The nanobody covered a patch of loops on the target, a sulfatase-modifying factor enzyme-like domain-containing protein from Myxococcia. The patch mixed nonpolar side chains with small residues, accessible backbone and several charged groups.

Target sequence: MTAETRYTRLPRTTLWLLRGDDFTMGGDADDEQPRFEASARPIYIGKVPITNIEYEAYDPGHTRGESSLGDEQPVVGVSHGEATDYCRWYSEASGKQFRLPTELEWEFACRAGCSERYFWGSQPGDGDAYVWDARNAAGATLPTEGKLANEFGLYDMLGNVWEWTSSLYRPYPVLEDDGRDAPEHPGDRVARGGSFRTDREDFGSSTRLSLPPNSRRDDLGFRIVRFL

Starting nanobody (VHH) sequence: QVQLQESGGGLVQAGGSLRLSCAASGRTDSIYIMGWFRQAPGKEREFVAAIMVEIDVTNYADSVKGRFTISRDNAKNTVYLQMNSLKPEDTAVYYCAAYALLRGGTVTIYWGQGTQVTVSS

Co-folded model of the target and the binder:
């Protein structure tokens, strides 16, 4: 079955080109160590997490949970497999290769050149303009793009929803060809970024959340990437 | 601009009840969420309860589920927090918050001045 025969309108997801660069990946927590020098290749990455209205073009039967009811709020309650299948569907429909970001790509995009705990620096209090989290969210997601972007022009990279990555939860450093991003490999997958219910001191640009791939959480969604 | 006026705080014994009110005035047509946060001395501000004003969907912090109820006046930009079975740990300044969707898609939070709730044991 082709995606073209099952829908009337393809979402026009906005993506930004990131040129890539070297950066230091990792942080202070045990599962974020050691810090290591990483290289990110150029990618297109979604400006925001996938929204309910975008996801529902793929799955019209999707039921929005109470935590994320608006068209422009992030989709939640999706498993790793469902997020991956969205990317496959969008790839087939668009003729380009979309996927989940790797953990390395996600951290590069989030940091936007900042080596501190957060993309805005080291102080949690300076994040009020940038993040929806337990300090300021009303027990729910908020519309995407409701706060300020990081220096790469990406919104909601911290807070709002945890975001699935393609990566298995494995120790650092990330090694070329270590298999952590193969979609068929069994194991827990990493989600990133914290959510509307996460305490600000409990997450940052390097924070890793390990989850079984069939998990569905009312604070867990995803964003998409593609190569050039 | 939106102005928020809280009322209903006070001193109450453990096991007692209080009802807080928050009235919004000014440019209220863009408000789509109203709710309550609280801050105890030496602690971070934390979420308590919220209501989506158009569809009456409510959210609660786990620490208050079953004890607190948020509601609103259908005809007015006023929300209420009914607080039952109060505990000393509920002692805090309670802040009303209103979430407004502005032009350009930015969400702004307006905060009230706060009202003190003190629960004695």
């Amino acid at each position: 079955m082709t995606a073209e025969t099952r829908y009337t309108r393809l979402p026009r997801t906005t993506l930004w080109l990131l040129r890539g660069d070297d950066f230091t990946m990792g942080g202070d927590a045990d599962d974020e160590q050691p810090r290591f020098e990483a290289s990110a290749r150029p990618i297109y990455i979604g400006k925001v997490p996938i929204t309910n209205i975008e996801y529902e073009a793929y799955d019209p039967g999707h039921t929005r949970g109470e935590s994320s009811l608006g068209d422009e709020q992030p989709v939640v309650g999706v498993s790793h497999g469902e997020a991956t299948d969205y990317c496959r569907w969008y790839s087939e429909a668009s003729g380009k290769q979309f996927r989940l970001p790797t953990e390395l790509e996600w951290e590069f995009a989030c940091r936007a050149g900042c080596s501190e705990r957060y993309f805005w620096g080291s102080q949690p209090g300076d994040g009020d303009a940038y993040v929806w989290d337990a300090r300021n969210a009303a027990g729910a997601t908020l519309p995407t793009e409701g706060k300020l972007a990081n220096e790469f022009g990406l919104y909601d990279m911290l807070g709002n929803v945890w975001e699935w990555t393609s990566s298995l939860y494995r120790p650092y450093p990330v090694l070329e060809d270590d298999g952590r991003d193969a979609p068929e490999h069994p194991g827990d997958r990493v989600a990133r970024g914290g959510s509307f219910r996460t305490d600000r001191e409990d997450f940052g640009s390097s924070t890793r959340l390990s989850l079984p791939p069939n998990s569905r959480r009312d604070d867990l969604g995803f964003r998409i990437v593609r190569f050039l | 601009q939106v102005q928020l006026q809280e009322s209903g705080g006070g001193l109450v014994q453990a096991g007692g009840s209080l009802r807080l009110s928050c009235a919004a005035s000014g440019r209220t047509d863009s408000i789509y969420i109203m709710g309550w946060f609280r801050q105890a001395p030496g602690k971070e501000r934390e979420f308590v309860a919220a209501i989506m004003v158009e569809i009456d969907v409510t959210n609660y912090a786990d620490s208050v589920k079953g004890r607190f109820t948020i509601s609103r006046d259908n005809a007015k930009n006023t929300v209420y927090l009914q607080m039952n079975s109060l505990k000393p740990e509920d002692t805090a300044v309670y802040y009303c918050a209103a979430y407004a969707l502005l032009r350009g898609g930015t969400v702004t939070i307006y905060w009230g001045q706060g009202t003190q709730v003190t629960v004695s044991s």

Every structure and outcome described here was computed, and none was measured. Residues are numbered sequentially along each chain, not by an antibody convention. Each mutant was made from, and compared with, the best design up to that point, called the working design.

The first replacement, M52F, changed a CDR2 methionine that only grazed target L69 and Q73. Predicted binding stayed about the same, so methionine was kept. The ring rested on target A140, and binder N59 gained a hydrogen bond to the backbone of target G139, but these contacts brought no evident net benefit.

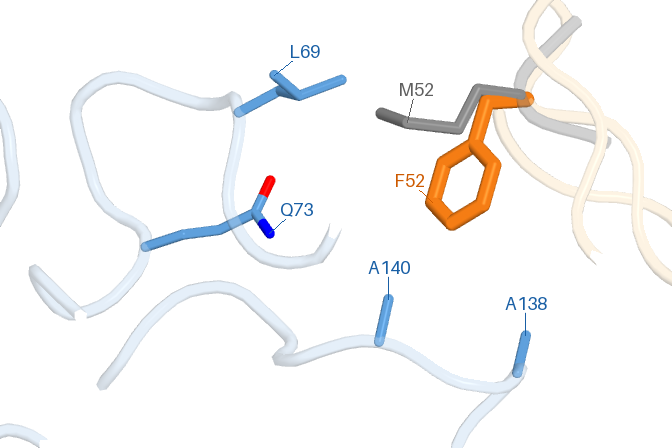
M52F is shown with the old side chain in gray, the new one in orange, and target L69, Q73, A138 and A140 in blue. In every panel, a dashed line is a polar contact in that particular model; the discussion ignores those that don't recur across predictions.

Also in CDR2, A50K replaced an alanine that sat against target A138. The mutant was predicted to bind far worse and was discarded. It could not be placed reliably on the target, possibly because a long, charged side chain did not fit where a methyl group had been.

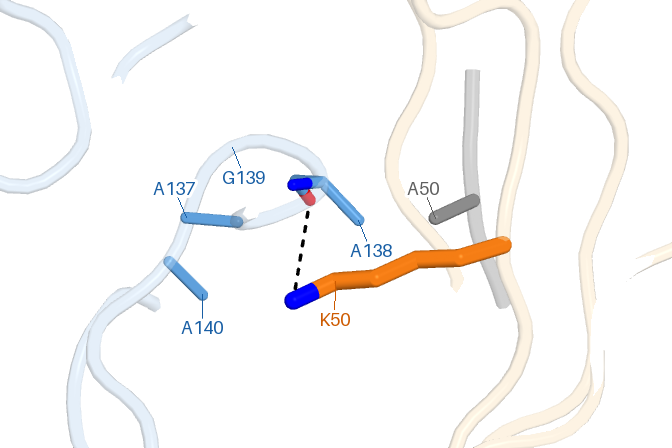
A50K is shown with target A137, A138, G139 and A140.

In CDR3, V107I lengthened a valine that touched target W132 and shared a backbone-to-backbone hydrogen bond with target G146. The replacement was predicted to strengthen binding and entered the working design. Isoleucine preserved both interactions and also packed against target L142, P143 and G146. Its extra carbon probably filled this largely nonpolar site more completely.

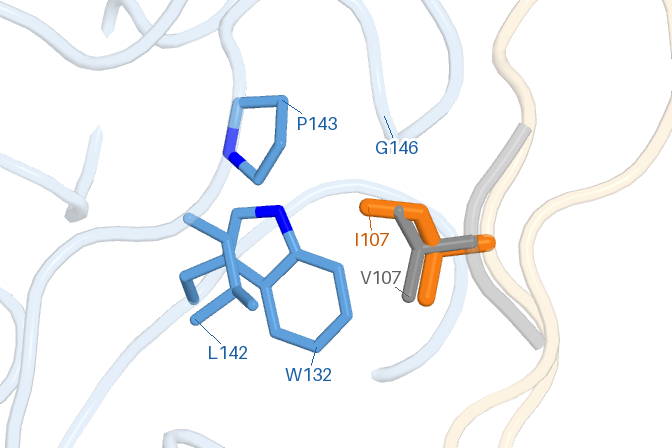
V107I is shown with target W132, L142, P143 and G146.

T106K altered the adjacent CDR3 threonine, which lightly touched target E145 and G146. The predicted effect was neutral, and threonine stayed. Lysine hydrogen-bonded to the backbone of target E145 and lay against target K147, whose like charge may have offset any gain.

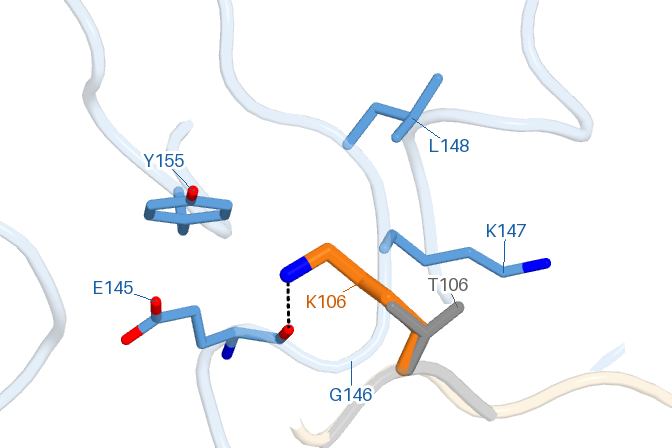
T106K is shown with target E145, G146, K147, L148 and Y155.

T106A shortened the same lightly engaged threonine. Predicted binding again hardly changed, and the replacement was not adopted. Alanine still brushed target E145 and G146, suggesting that the side chain at this position contributed little.

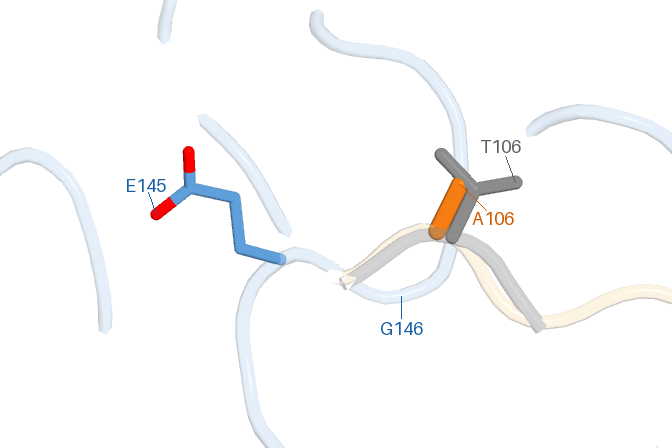
T106A is shown with target E145 and G146.

Y99I replaced a CDR3 tyrosine that packed against target W132 and A138 and hydrogen-bonded to the backbone of target N136. It was predicted to impair binding severely and was rejected. No dependable model of the complex emerged. Isoleucine, although hydrophobic, had neither a flat ring nor a hydroxyl, and either loss could have mattered.

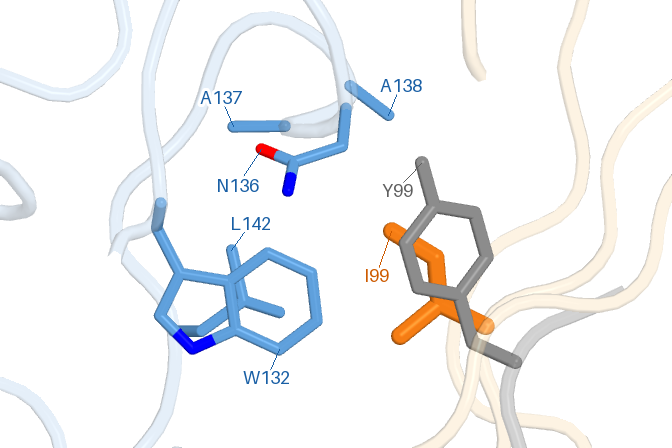
Y99I is shown with target W132, N136, A137, A138 and L142.

I107E introduced an acid where the CDR3 isoleucine had contacted target W132, L142, P143 and G146. The predicted effect was strongly negative, so isoleucine remained. The mutant's position on the target was uncertain, but stripping water from a carboxylate among nonpolar groups would probably have been costly.

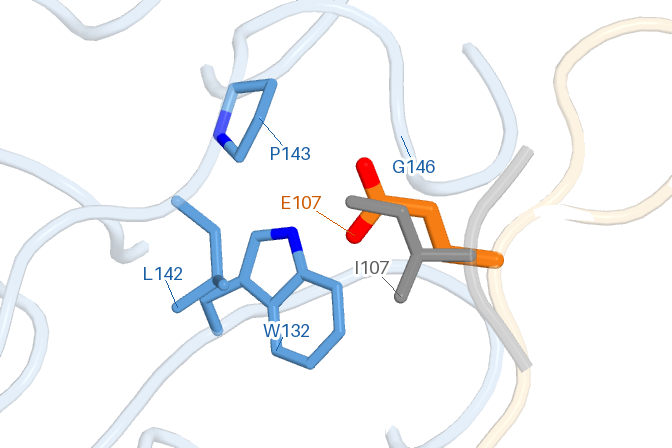
I107E is shown with target W132, L142, P143 and G146.

Y99M substituted a flexible, nonpolar chain for the tyrosine that met target W132, N136 and A138. This mutant was predicted to bind much worse and was dropped. It too lacked a reliable bound arrangement, which suggested that flexibility and hydrophobicity could not stand in for the ring and its hydroxyl.

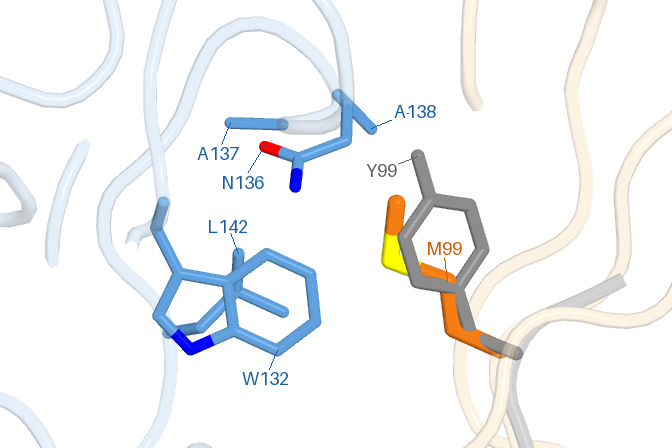
Y99M is shown with target W132, N136, A137, A138 and L142.

Y99R offered the same three target residues a planar, positively charged group capable of hydrogen bonding. The replacement was predicted to weaken binding greatly, and tyrosine was retained. Its contacts could not be assigned with confidence. Taken together, the three replacements implied that the site favored tyrosine's combination of aromatic packing and an uncharged hydrogen-bond donor.

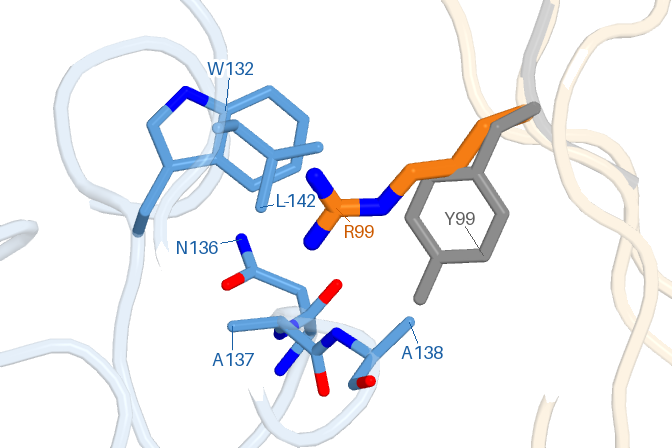
Y99R, laid onto the earlier design's pose, is shown with target W132, N136, A137, A138 and L142.

T108K changed a CDR3 threonine that had no persistent contact with the target. It left predicted binding essentially unchanged and was not carried forward. Lysine found no steady partner either, which probably explained why its charge made so little difference.

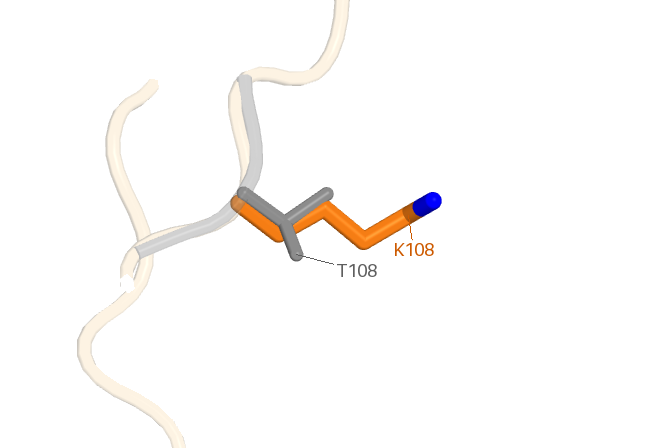
T108K is shown with no target residue near enough to be drawn.

I107S put a small polar residue in place of the isoleucine lying against target W132, L142, P143 and G146. The mutant was predicted to bind far worse and was set aside. Serine kept the backbone hydrogen bond and still touched W132 and G146, but it no longer reached L142 or P143. The backbone pairing apparently needed the support of a bulky nonpolar side chain.

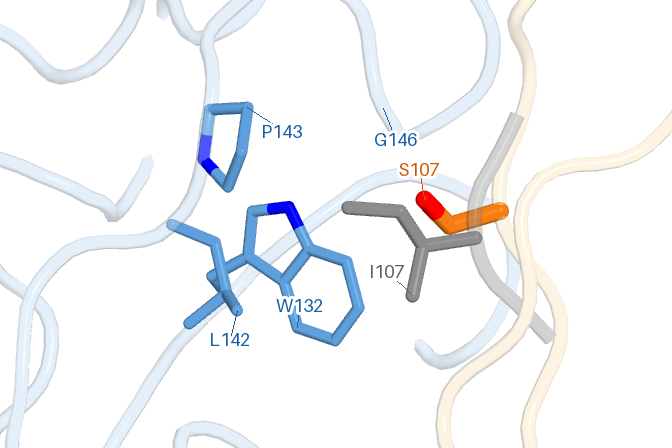
I107S is shown with target W132, L142, P143 and G146.

G105R added a long, basic side chain to a CDR3 glycine that only skimmed target E145 and G146. It was predicted to improve binding and joined V107I in the working design. Arginine formed salt bridges with target E72 and E145, packed against E145, and hydrogen-bonded to both the backbone and the side chain of target T144. Binder I109 lost its contact with target N136, but the new network around the two acids apparently outweighed that loss.

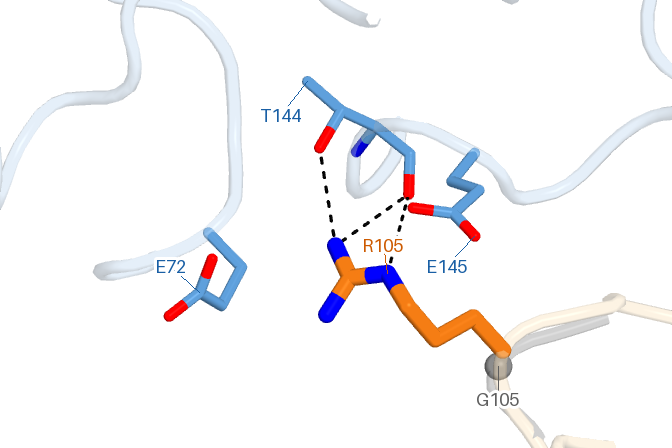
G105R is shown with target E72, T144 and E145.

N59F replaced a CDR2 asparagine that, in the working design, hydrogen-bonded to the backbone of target A138. The predicted effect was negative, and asparagine stayed. Phenylalanine leaned on target A140, but its side chain could not form the hydrogen bond, and the packing was probably a poor exchange.

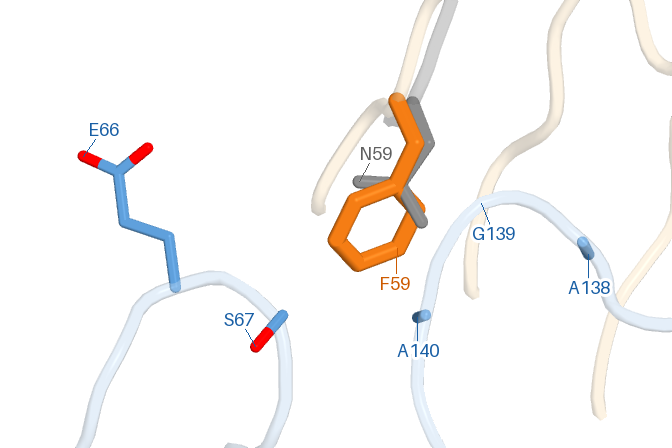
N59F is shown with target E66, S67, A138, G139 and A140.

R105D reversed the charge of the CDR3 arginine that engaged target E72, T144 and E145. This was predicted to weaken binding, so arginine was kept. Aspartate gave up the salt bridges and hydrogen bonds and placed a negative charge near target E145. Lost attraction and added repulsion probably both contributed.

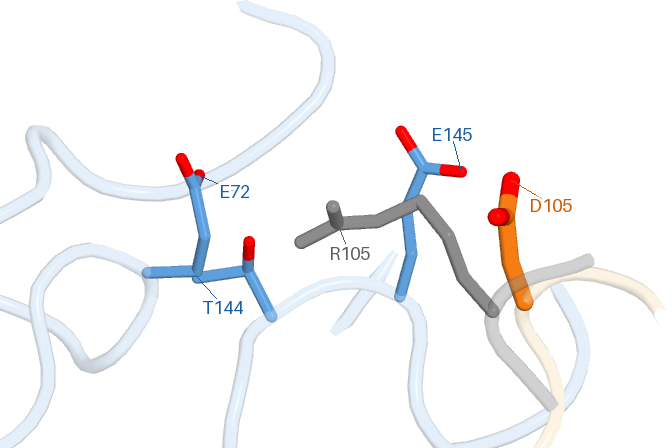
R105D is shown with target E72, T144 and E145.

I107V restored the original valine where isoleucine now packed against target W132, P143 and G146. The reversion was predicted to impair binding and was rejected. Valine held only the W132 contact and the backbone hydrogen bond to G146, while binder framework residue E44 came close to the like-charged target E201. The longer reach of isoleucine thus seemed useful even with R105 present.

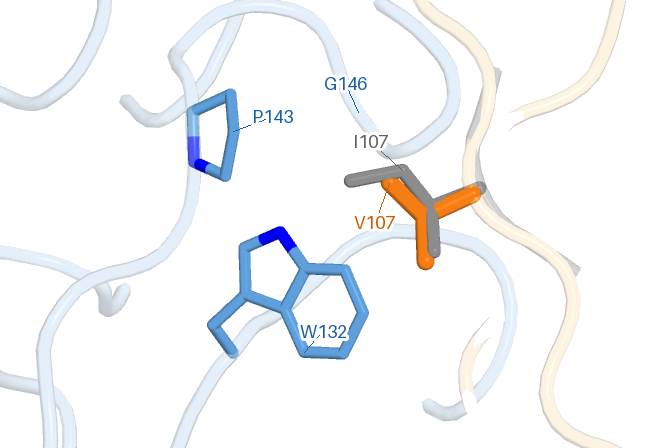
I107V is shown with target W132, P143 and G146.

I55T put a smaller, more polar residue in place of a CDR2 isoleucine that grazed target L69. The mutant was predicted to bind about equally well, and the working design stood. Threonine made no lasting target contact, while binder N59 gained a hydrogen bond to the backbone of target G139. The glancing contact with L69 appeared dispensable.

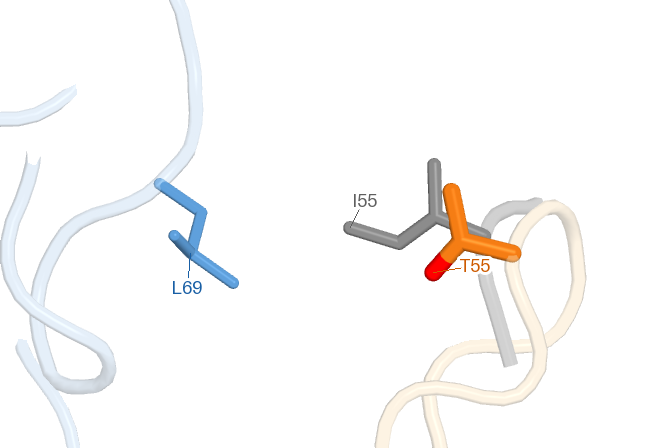
I55T is shown with target L69.

In CDR1, I33S replaced an isoleucine in marginal contact with target A138 and L142. The predicted effect was large and negative, and isoleucine was retained. Serine had no steady target contact, and the nanobody shifted on the target. The faint contacts lost did not explain so large an effect; isoleucine may instead have supported the shape of the binding loops.

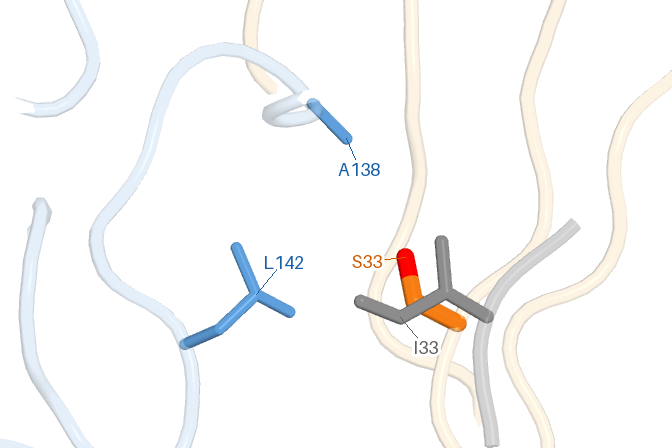
I33S is shown with target A138 and L142.

The best design overall carried V107I and G105R, both in CDR3. It was predicted to bind far better than the starting nanobody, although its modelled interface was only moderately certain.

Final nanobody sequence: QVQLQESGGGLVQAGGSLRLSCAASGRTDSIYIMGWFRQAPGKEREFVAAIMVEIDVTNYADSVKGRFTISRDNAKNTVYLQMNSLKPEDTAVYYCAAYALLRGRTITIYWGQGTQVTVSS

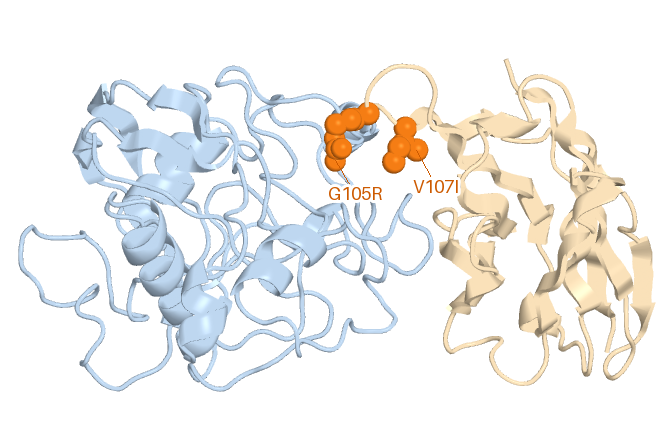
The final complex is shown with the target in pale blue, the binder in pale orange, and the side chains from G105R and V107I as orange spheres.

Against this target, the predictions favored an interface built around three CDR3 residues. Binder position 99 called for tyrosine, which packed against target W132 and A138 and bonded to the N136 backbone. Position 107 suited a nonpolar side chain large enough to span target W132 and P143, with isoleucine the best of those tried. Position 105 did best with arginine, facing target E72, T144 and E145. Around this core, the predictions favored keeping the binder's small A50, hydrogen-bonding N59 and hydrophobic I33, whereas the replacements tried at 52, 55, 106 and 108 made little difference. They argued against lysine at 50, an acid at 105, a shorter or polar side chain at 107, and the loss of tyrosine at 99.